Scientist: The target is the Veg protein from Fretibacterium, possibly just one domain of it.
Target sequence: MPRTLTSIKAEIFSYKGQLVRCRTSKGRNRTEETEGILLDVYPKLFTLYDESRASTVSFSYAEILTREVELEIVSRV
Starting binder: SKMDIVEKHKKIVDKLFDRLERLMKKAGGEERRRIREWFHRRFDRILRRMKKELKKQGVPEEEAEELLKEL

A model of the two together, with the target as the first chain:
Amino acid sequence: MPRTLTSIKAEIFSYKGQLVRCRTSKGRNRTEETEGILLDVYPKLFTLYDESRASTVSFSYAEILTREVELEIVSRV
Amino acid sequence: SKMDIVEKHKKIVDKLFDRLERLMKKAGGEERRRIREWFHRRFDRILRRMKKELKKQGVPEEEAEELLKEL
Repeated sequence: MPRTLTSIKAEIFSYKGQLVRCRTSKGRNRTEETEGILLDVYPKLFTLYDESRASTVSFSYAEILTREVELEIVSRV
Repeated sequence: SKMDIVEKHKKIVDKLFDRLERLMKKAGGEERRRIREWFHRRFDRILRRMKKELKKQGVPEEEAEELLKEL
């Protein structure tokens, strides 16, 4: 699937309710990682609920598109 | 109109994204996490304000919830 804003949004929407992991991929030891349930999907952003911190955080699709943030599903078998 | 309310709040969200971008350029590690939490709280506040305005215009609850997804 080509990496366009539309395709990224469709992929993210398909993950609603699932456990995902978002990681900042920068090379200066400024790494951030959040693992949480993908809750809401909006035109420019989505939200994760991080149970370990009992908090909700937002990520933009632009961050995914530029690969500043990498998203992966935490699969269930 | 309900669409005027939606457009107003889309503009507020755009300004919030501009601020997020500027803050994230300077941030690292745990600071980025706090900025994302702050951003979410502000976005949630925008949603609540928009919903309140829609209700004042007589928009049914179910339709208001659908319009919130436009932000």
Structures and outcomes here are all computed, with each swap's effect inferred from how a structure prediction model rates the interface, and nothing is measured.

Scientist: The first design puts leucine in place of His40 and isoleucine in place of Leu47, both in the binder's helix 2. His40 packs on the target's Thr56, and Leu47 on its Tyr42. Any predicted binding penalty from the pair?

Colleague: Yes, a large one. The model no longer settles on a docked arrangement, so there are no new contacts to read. Leucine lacks histidine's polarity, which may suit Thr56 less well, but the two swaps come together and neither can be blamed alone. The starting binder remains the working design.

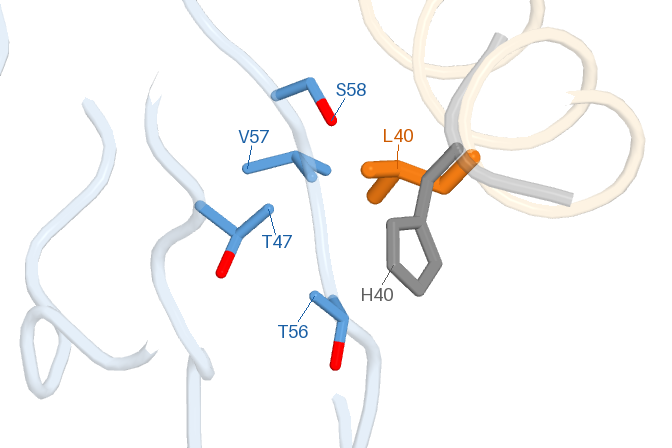
Leucine in place of His40, with the old side chain in gray, the new one in orange and the target's Thr47, Thr56, Val57 and Ser58 in blue. Here and below, any dashes link polar atoms that lie close in one sampled model; a bond that most other predictions lack is treated as absent in the text.

Scientist: Next, leucine in place of Arg36 and isoleucine in place of Phe39, again in helix 2. Arg36 forms salt bridges with the target's Glu32 and Glu63, packs on Val57 and Phe59, and its side chain hydrogen-bonds to the backbone of Ser58. Phe39 packs on the target's Leu45 and Ser58. Would these swaps be a step backward for this binder?

Colleague: Yes, predicted binding worsens greatly, and again no dependable docking emerges. Leucine can still be greasy against Val57 and Phe59, but it has no charge to offer the two glutamates, which is a likely part of the loss. Isoleucine at 39 may contribute too. Neither swap is kept.

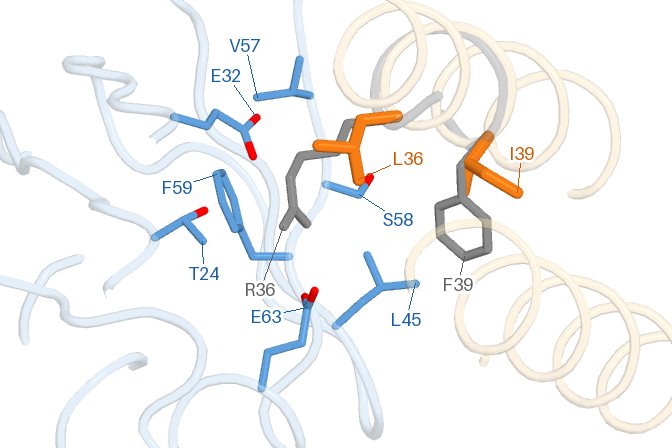
Leucine in place of Arg36 and isoleucine in place of Phe39, near the target's Thr24, Glu32, Leu45, Val57, Ser58, Phe59 and Glu63.

Scientist: Then phenylalanine in place of Leu47, and glutamate in place of Lys69 in helix 3. Leu47 packs on the target's Tyr42, while Lys69 only grazes Tyr42 and Pro43. Does this design bind the target more tightly than the working design, by prediction?

Colleague: No, far less tightly, with no trustworthy pose to inspect. Phenylalanine is bulkier than leucine and may not fit the same space beside Tyr42. The charge reversal at 69 is an equally open suspect, so the working design stays as it is.

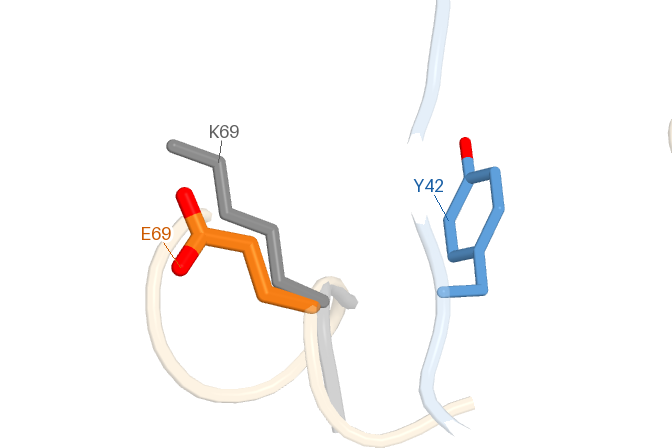
Glutamate in place of Lys69, near the target's Tyr42.

Scientist: Methionine in place of Phe17, in helix 1, and glycine in place of Arg36. Phe17 packs on the target's Lys44, Leu45 and Ser60; Arg36 has the salt bridges, packing and hydrogen bond already described. Should this design be considered a downgrade from the working one?

Colleague: Yes, a steep downgrade in the predictions, and the docking is again unresolved. Glycine has no side chain, so everything Arg36 does through its own would be expected to vanish. How much methionine adds to the damage can't be separated. Both swaps are dropped.

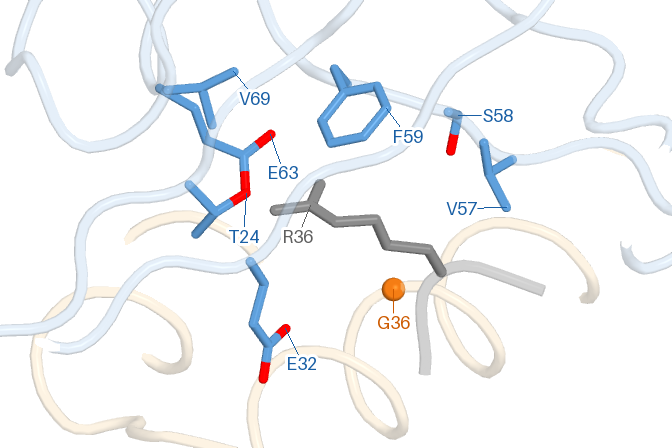
Glycine in place of Arg36, near the target's Thr24, Glu32, Val57, Ser58, Phe59, Glu63 and Val69.

Scientist: Now isoleucine in place of Ala27, in the loop between helices 1 and 2, and methionine in place of Phe43, in helix 2. Ala27 hydrogen-bonds to the target's Arg30 through its backbone, and Phe43 packs on the target's Tyr42 and Leu45. What does this do to the binder's predicted affinity?

Colleague: It lowers it a great deal, and the model finds no stable way to dock the pair. Methionine is greasy but not aromatic, so it may be a poorer partner for Tyr42. The bulkier loop residue could matter as well. The working design is unchanged.

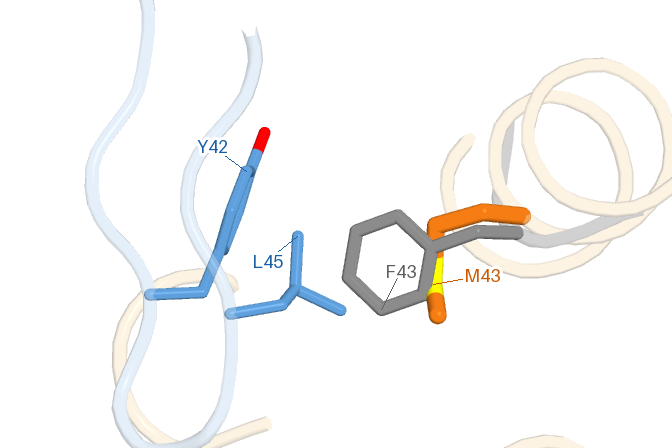
Methionine in place of Phe43, near the target's Tyr42 and Leu45.

Scientist: Asparagine in place of Gly29, in the same loop, with tyrosine in place of Phe43. Gly29 makes only slight contact with the target's Arg30, Thr31 and Glu32. Phe43 sits against Tyr42 and Leu45, as before. Does the pair compromise recognition of the target?

Colleague: Yes, predicted recognition is badly compromised, with no reliable pose. Tyrosine stays aromatic but brings a polar hydroxyl to a spot beside greasy Leu45, which may be unwelcome. Asparagine is a second possible cause. Neither goes forward.

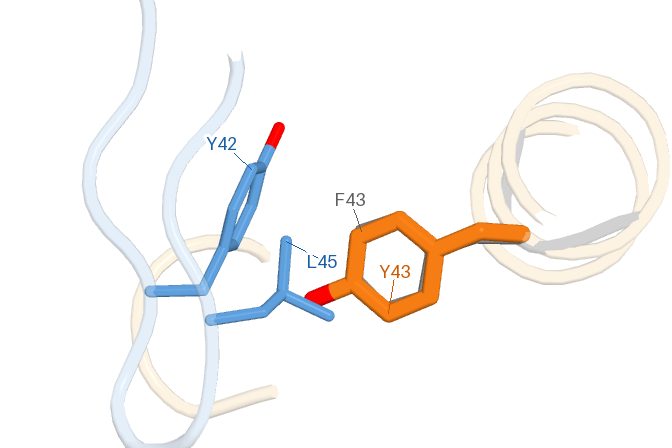
Tyrosine in place of Phe43, near the target's Tyr42 and Leu45.

Scientist: Tyrosine in place of Phe43 returns, now with aspartate in place of Arg36. The old residues' contacts are the same: Phe43 on Tyr42 and Leu45, Arg36 on the two glutamates and the strand residues 57 to 59. Any predicted binding penalty?

Colleague: Yes, a heavy one, and the docking is not resolved. Aspartate would set a negative charge where the target already presents Glu32 and Glu63, so repulsion probably replaces attraction. Tyrosine's share remains unknown. The working design holds.

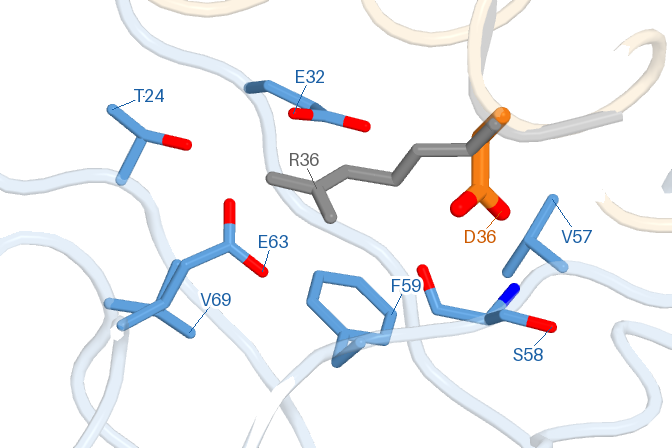
Aspartate in place of Arg36, near the target's Thr24, Glu32, Val57, Ser58, Phe59, Glu63 and Val69.

Scientist: Threonine in place of His40, once more with tyrosine in place of Phe43. His40 packs on the target's Thr56, and Phe43 on Tyr42 and Leu45. Would this be a step backward?

Colleague: Yes, predicted binding worsens sharply, and no clear pose appears. Threonine is polar, as histidine is, but much smaller, so it probably covers less of Thr56. Tyrosine at 43 has now accompanied three large losses, always with a partner swap. Neither change is adopted.

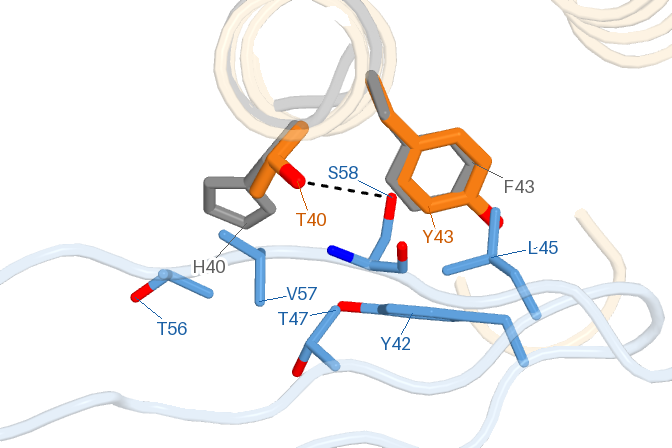
Threonine in place of His40 and tyrosine in place of Phe43, near the target's Tyr42, Leu45, Thr47, Thr56, Val57 and Ser58.

Scientist: Two swaps in helix 1: tyrosine in place of His9 and methionine in place of Leu20. Neither old residue has a steady contact with the target. Does this design bind more tightly than the working design, by prediction?

Colleague: Yes, more tightly. The new residues make no steady contact either, so the contacts don't explain the gain, and the two swaps can't be told apart. Both are carried forward: the working design now has Tyr9 and Met20.

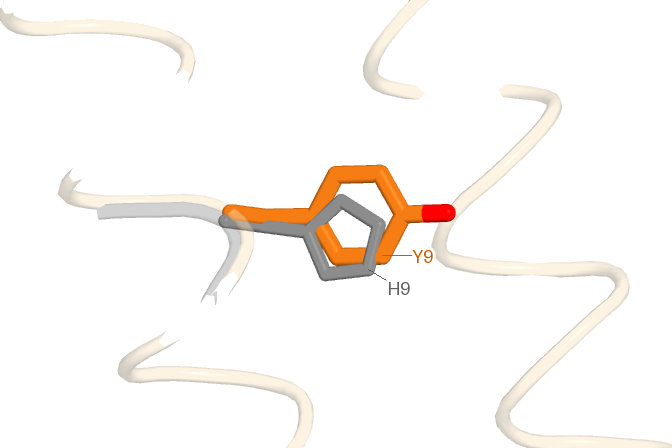
Tyrosine in place of His9, with no target residue close enough to be drawn.

Scientist: On that design, tyrosine in place of Asp14, in helix 1, and asparagine in place of Phe39, in helix 2. Asp14 forms a salt bridge with the target's Lys44, and Phe39 packs on Leu45 and Ser58. Is this to be considered a downgrade?

Colleague: Yes, a downgrade in the predictions, though a less drastic one than the earlier losses. Neither new residue holds a steady contact. Phe17 moves from Lys44 to Ser58, while His40 gains packing on Val57 and a hydrogen bond to Ser58. Those gains don't seem to make up for a lost charge pair and a lost greasy contact. Asp14 and Phe39 stay.

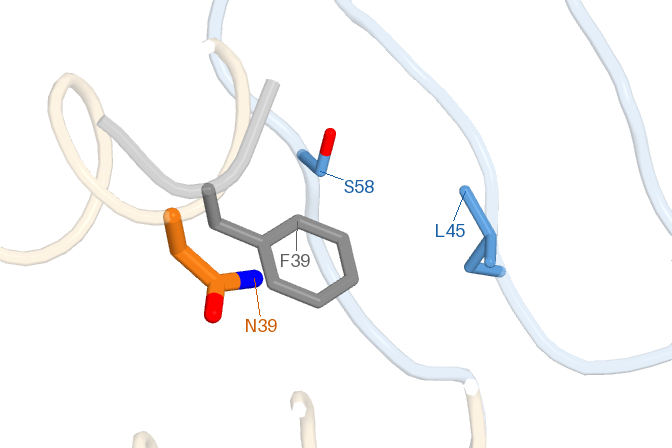
Asparagine in place of Phe39, near the target's Leu45 and Ser58.

Scientist: Tyrosine in place of Glu30, at the start of helix 2, and glutamine in place of Arg36. Glu30 forms a salt bridge with the target's Arg53 and a backbone hydrogen bond to Glu32, whose like charge is close by. Arg36 now pairs with Glu63 alone, and still packs on Val57 and Phe59 and bonds to the backbone of Ser58. What happens to predicted affinity?

Colleague: It drops far. Tyr30 keeps only a backbone hydrogen bond, now to Lys26, and Gln36 packs on Phe59 alone. The binder's Arg32 picks up a salt bridge with Glu63, but Glu37 loses its packing on Ser55, and Phe43 its packing on Leu45. Both swaps remove a charge that was paired with the target, a plausible reason for the fall. Neither is kept.

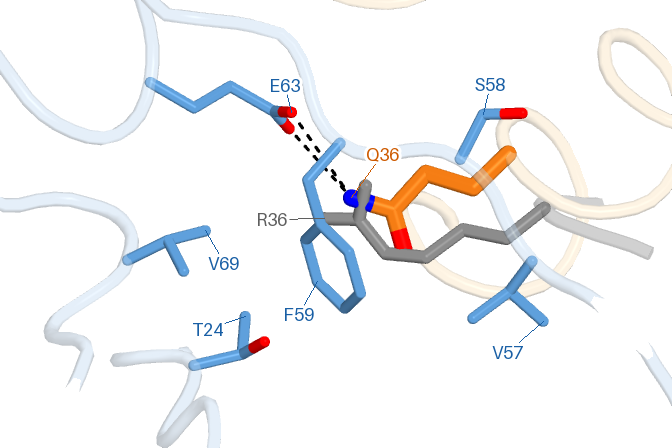
Glutamine in place of Arg36, near the target's Thr24, Val57, Ser58, Phe59, Glu63 and Val69.

Scientist: Tyrosine in place of Phe17 and isoleucine in place of Glu37, which is in helix 2. Phe17 packs on the target's Lys44, Leu45 and Ser60; Glu37 packs on Ser55 and hydrogen-bonds to it. Is predicted recognition compromised?

Colleague: Yes, severely. Tyr17 keeps Lys44 and Ser60 but loses Leu45, and Ile37 has no steady contact. The whole binder also shifts. Glu30 loses its salt bridge with Arg53, and Arg33 loses its salt bridge with Asp50 and its hydrogen bond to Thr34. In return, Arg32 pairs with Glu68 and His40 packs on Val57, but Lys69 ends up near the like-charged Lys16. The lost polar ties probably outweigh the new ones. The working design stands.

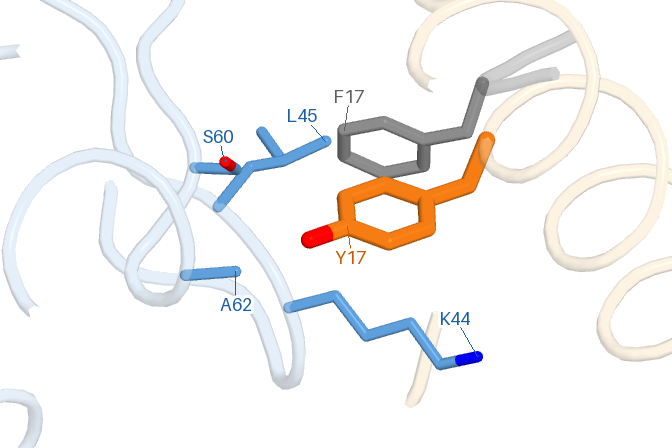
Tyrosine in place of Phe17, near the target's Lys44, Leu45, Ser60 and Ala62.

Scientist: Aspartate in place of Arg33 and leucine in place of Phe43, both in helix 2. Arg33 pairs with the target's Asp50, packs on Asp50 and Arg53, and hydrogen-bonds to Thr34 and Ser55, despite the like charge of Arg53. Phe43 packs on Tyr42 and Leu45. Any predicted penalty here?

Colleague: Yes, a large one, with no settled docking. Aspartate would face Asp50 with a matching negative charge, a likely source of repulsion. Leucine also gives up the aromatic ring at 43, so the blame may be shared. Both swaps are set aside.

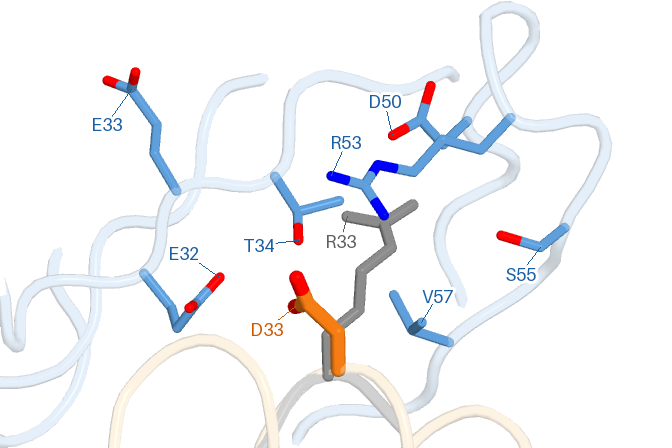
Aspartate in place of Arg33, near the target's Glu32, Glu33, Thr34, Asp50, Arg53, Ser55 and Val57.

Scientist: Leucine in place of Phe17, and isoleucine in place of Glu70 in helix 3. Phe17 packs on Lys44, Leu45 and Ser60, and Glu70 only brushes the target's Pro43. Would this be a step backward?

Colleague: No, a step forward in the predictions. Yet Leu17 packs on Lys44 alone, and Ile70 touches Pro43 as lightly as before. Arg33 gains a backbone hydrogen bond to Glu32, while Glu37 loses its packing on Ser55. That tally doesn't really account for the improvement. Leu17 and Ile70 both join the working design.

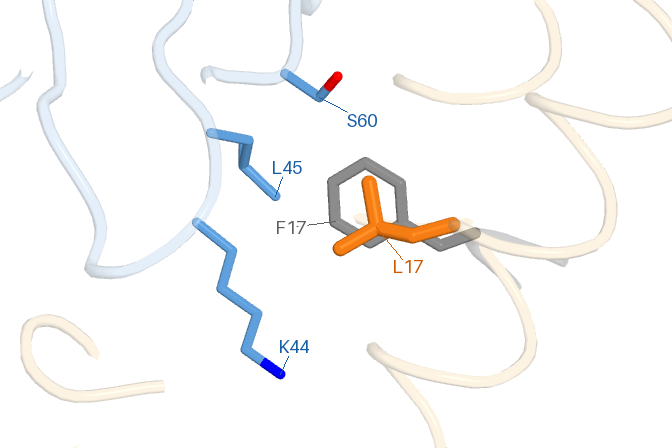
Leucine in place of Phe17, near the target's Lys44, Leu45 and Ser60.

Scientist: Phenylalanine goes back in place of Leu17, with glutamate in place of Trp38 in helix 2. Leu17 packs on Lys44, and Trp38 has no steady contact with the target. Does this design bind more tightly than the working one, by prediction?

Colleague: No, far less tightly. Phe17 regains Ser60 and keeps Lys44, and Glu38 touches nothing steadily, so the contacts give no reason for so large a drop. Which swap is responsible stays open. Leu17 and Trp38 remain.

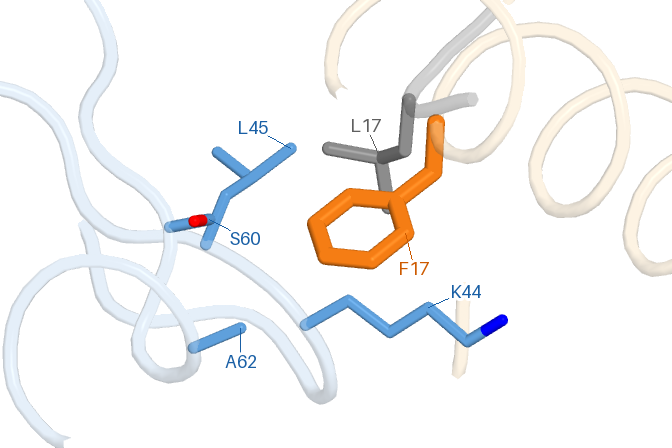
Phenylalanine in place of Leu17, near the target's Lys44, Leu45, Ser60 and Ala62.

Scientist: Arginine in place of Met20, in helix 1, and tyrosine in place of Arg32, in helix 2. Met20 barely reaches the target's Ser60 and Glu63, and Arg32 sits near the like-charged Lys26. Is this a downgrade?

Colleague: No, a predicted upgrade. Arg20 forms a salt bridge with Glu63, and its side chain hydrogen-bonds to the backbone of Ser58. Tyr32 packs on Thr24, Lys26 and Glu32. Arg33 trades its backbone bond to Glu32 for a salt bridge with it, and its side chain bonds to the backbone of Glu33; Arg36 adds a hydrogen bond to Thr24. A new charge pair at 20 and a relieved clash of charges at 32 both plausibly help, though their shares can't be split. Both swaps are kept.

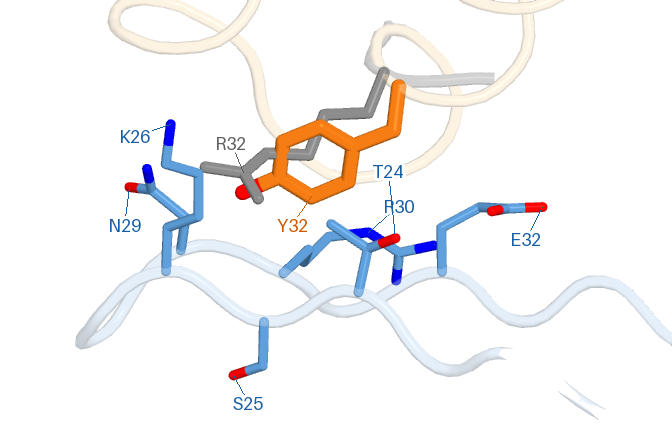
Tyrosine in place of Arg32, near the target's Thr24, Ser25, Lys26, Asn29, Arg30 and Glu32.

Scientist: So which design is best overall?

Colleague: This one, with Tyr9, Leu17, Arg20, Tyr32 and Ile70. It is predicted to be far better than the starting binder, with a confidently modelled interface.
Final binder: SKMDIVEKYKKIVDKLLDRRERLMKKAGGEEYRRIREWFHRRFDRILRRMKKELKKQGVPEEEAEELLKIL

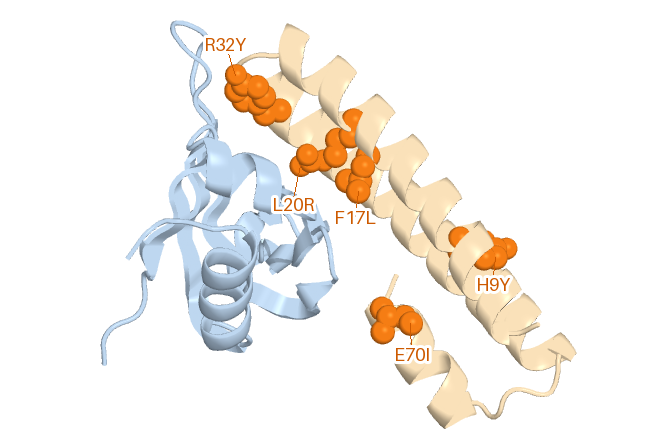
The whole final complex, with the target in pale blue, the binder in pale orange and the side chains that differ from the start as orange spheres.

Scientist: What does this target want from a binder?

Colleague: The predictions favor positive charge facing the target's acidic residues. Arg36 is central: leucine, glycine, aspartate and glutamine there all came with large losses, though always beside another swap. Arg33 near Glu32 and Asp50, and Arg20 near Glu63, fit the same idea. Where the target is basic, the reverse holds: Asp14 suits Lys44, and Tyr32 appears to suit Lys26 better than arginine does.

Scientist: And the greasy side?

Colleague: Phe43 looks best left as phenylalanine against Tyr42 and Leu45, since methionine, leucine and tyrosine all accompanied large losses. Phe39 and Leu47 also look worth keeping, as does His40 over Thr56. Position 17 favors leucine, but for reasons the contacts don't show. It seems wise to avoid acids at 33 and 36, and to be wary of bulkier residues in the loop at 27 and 29. Because every design paired two swaps, these are leanings for each position, not proofs.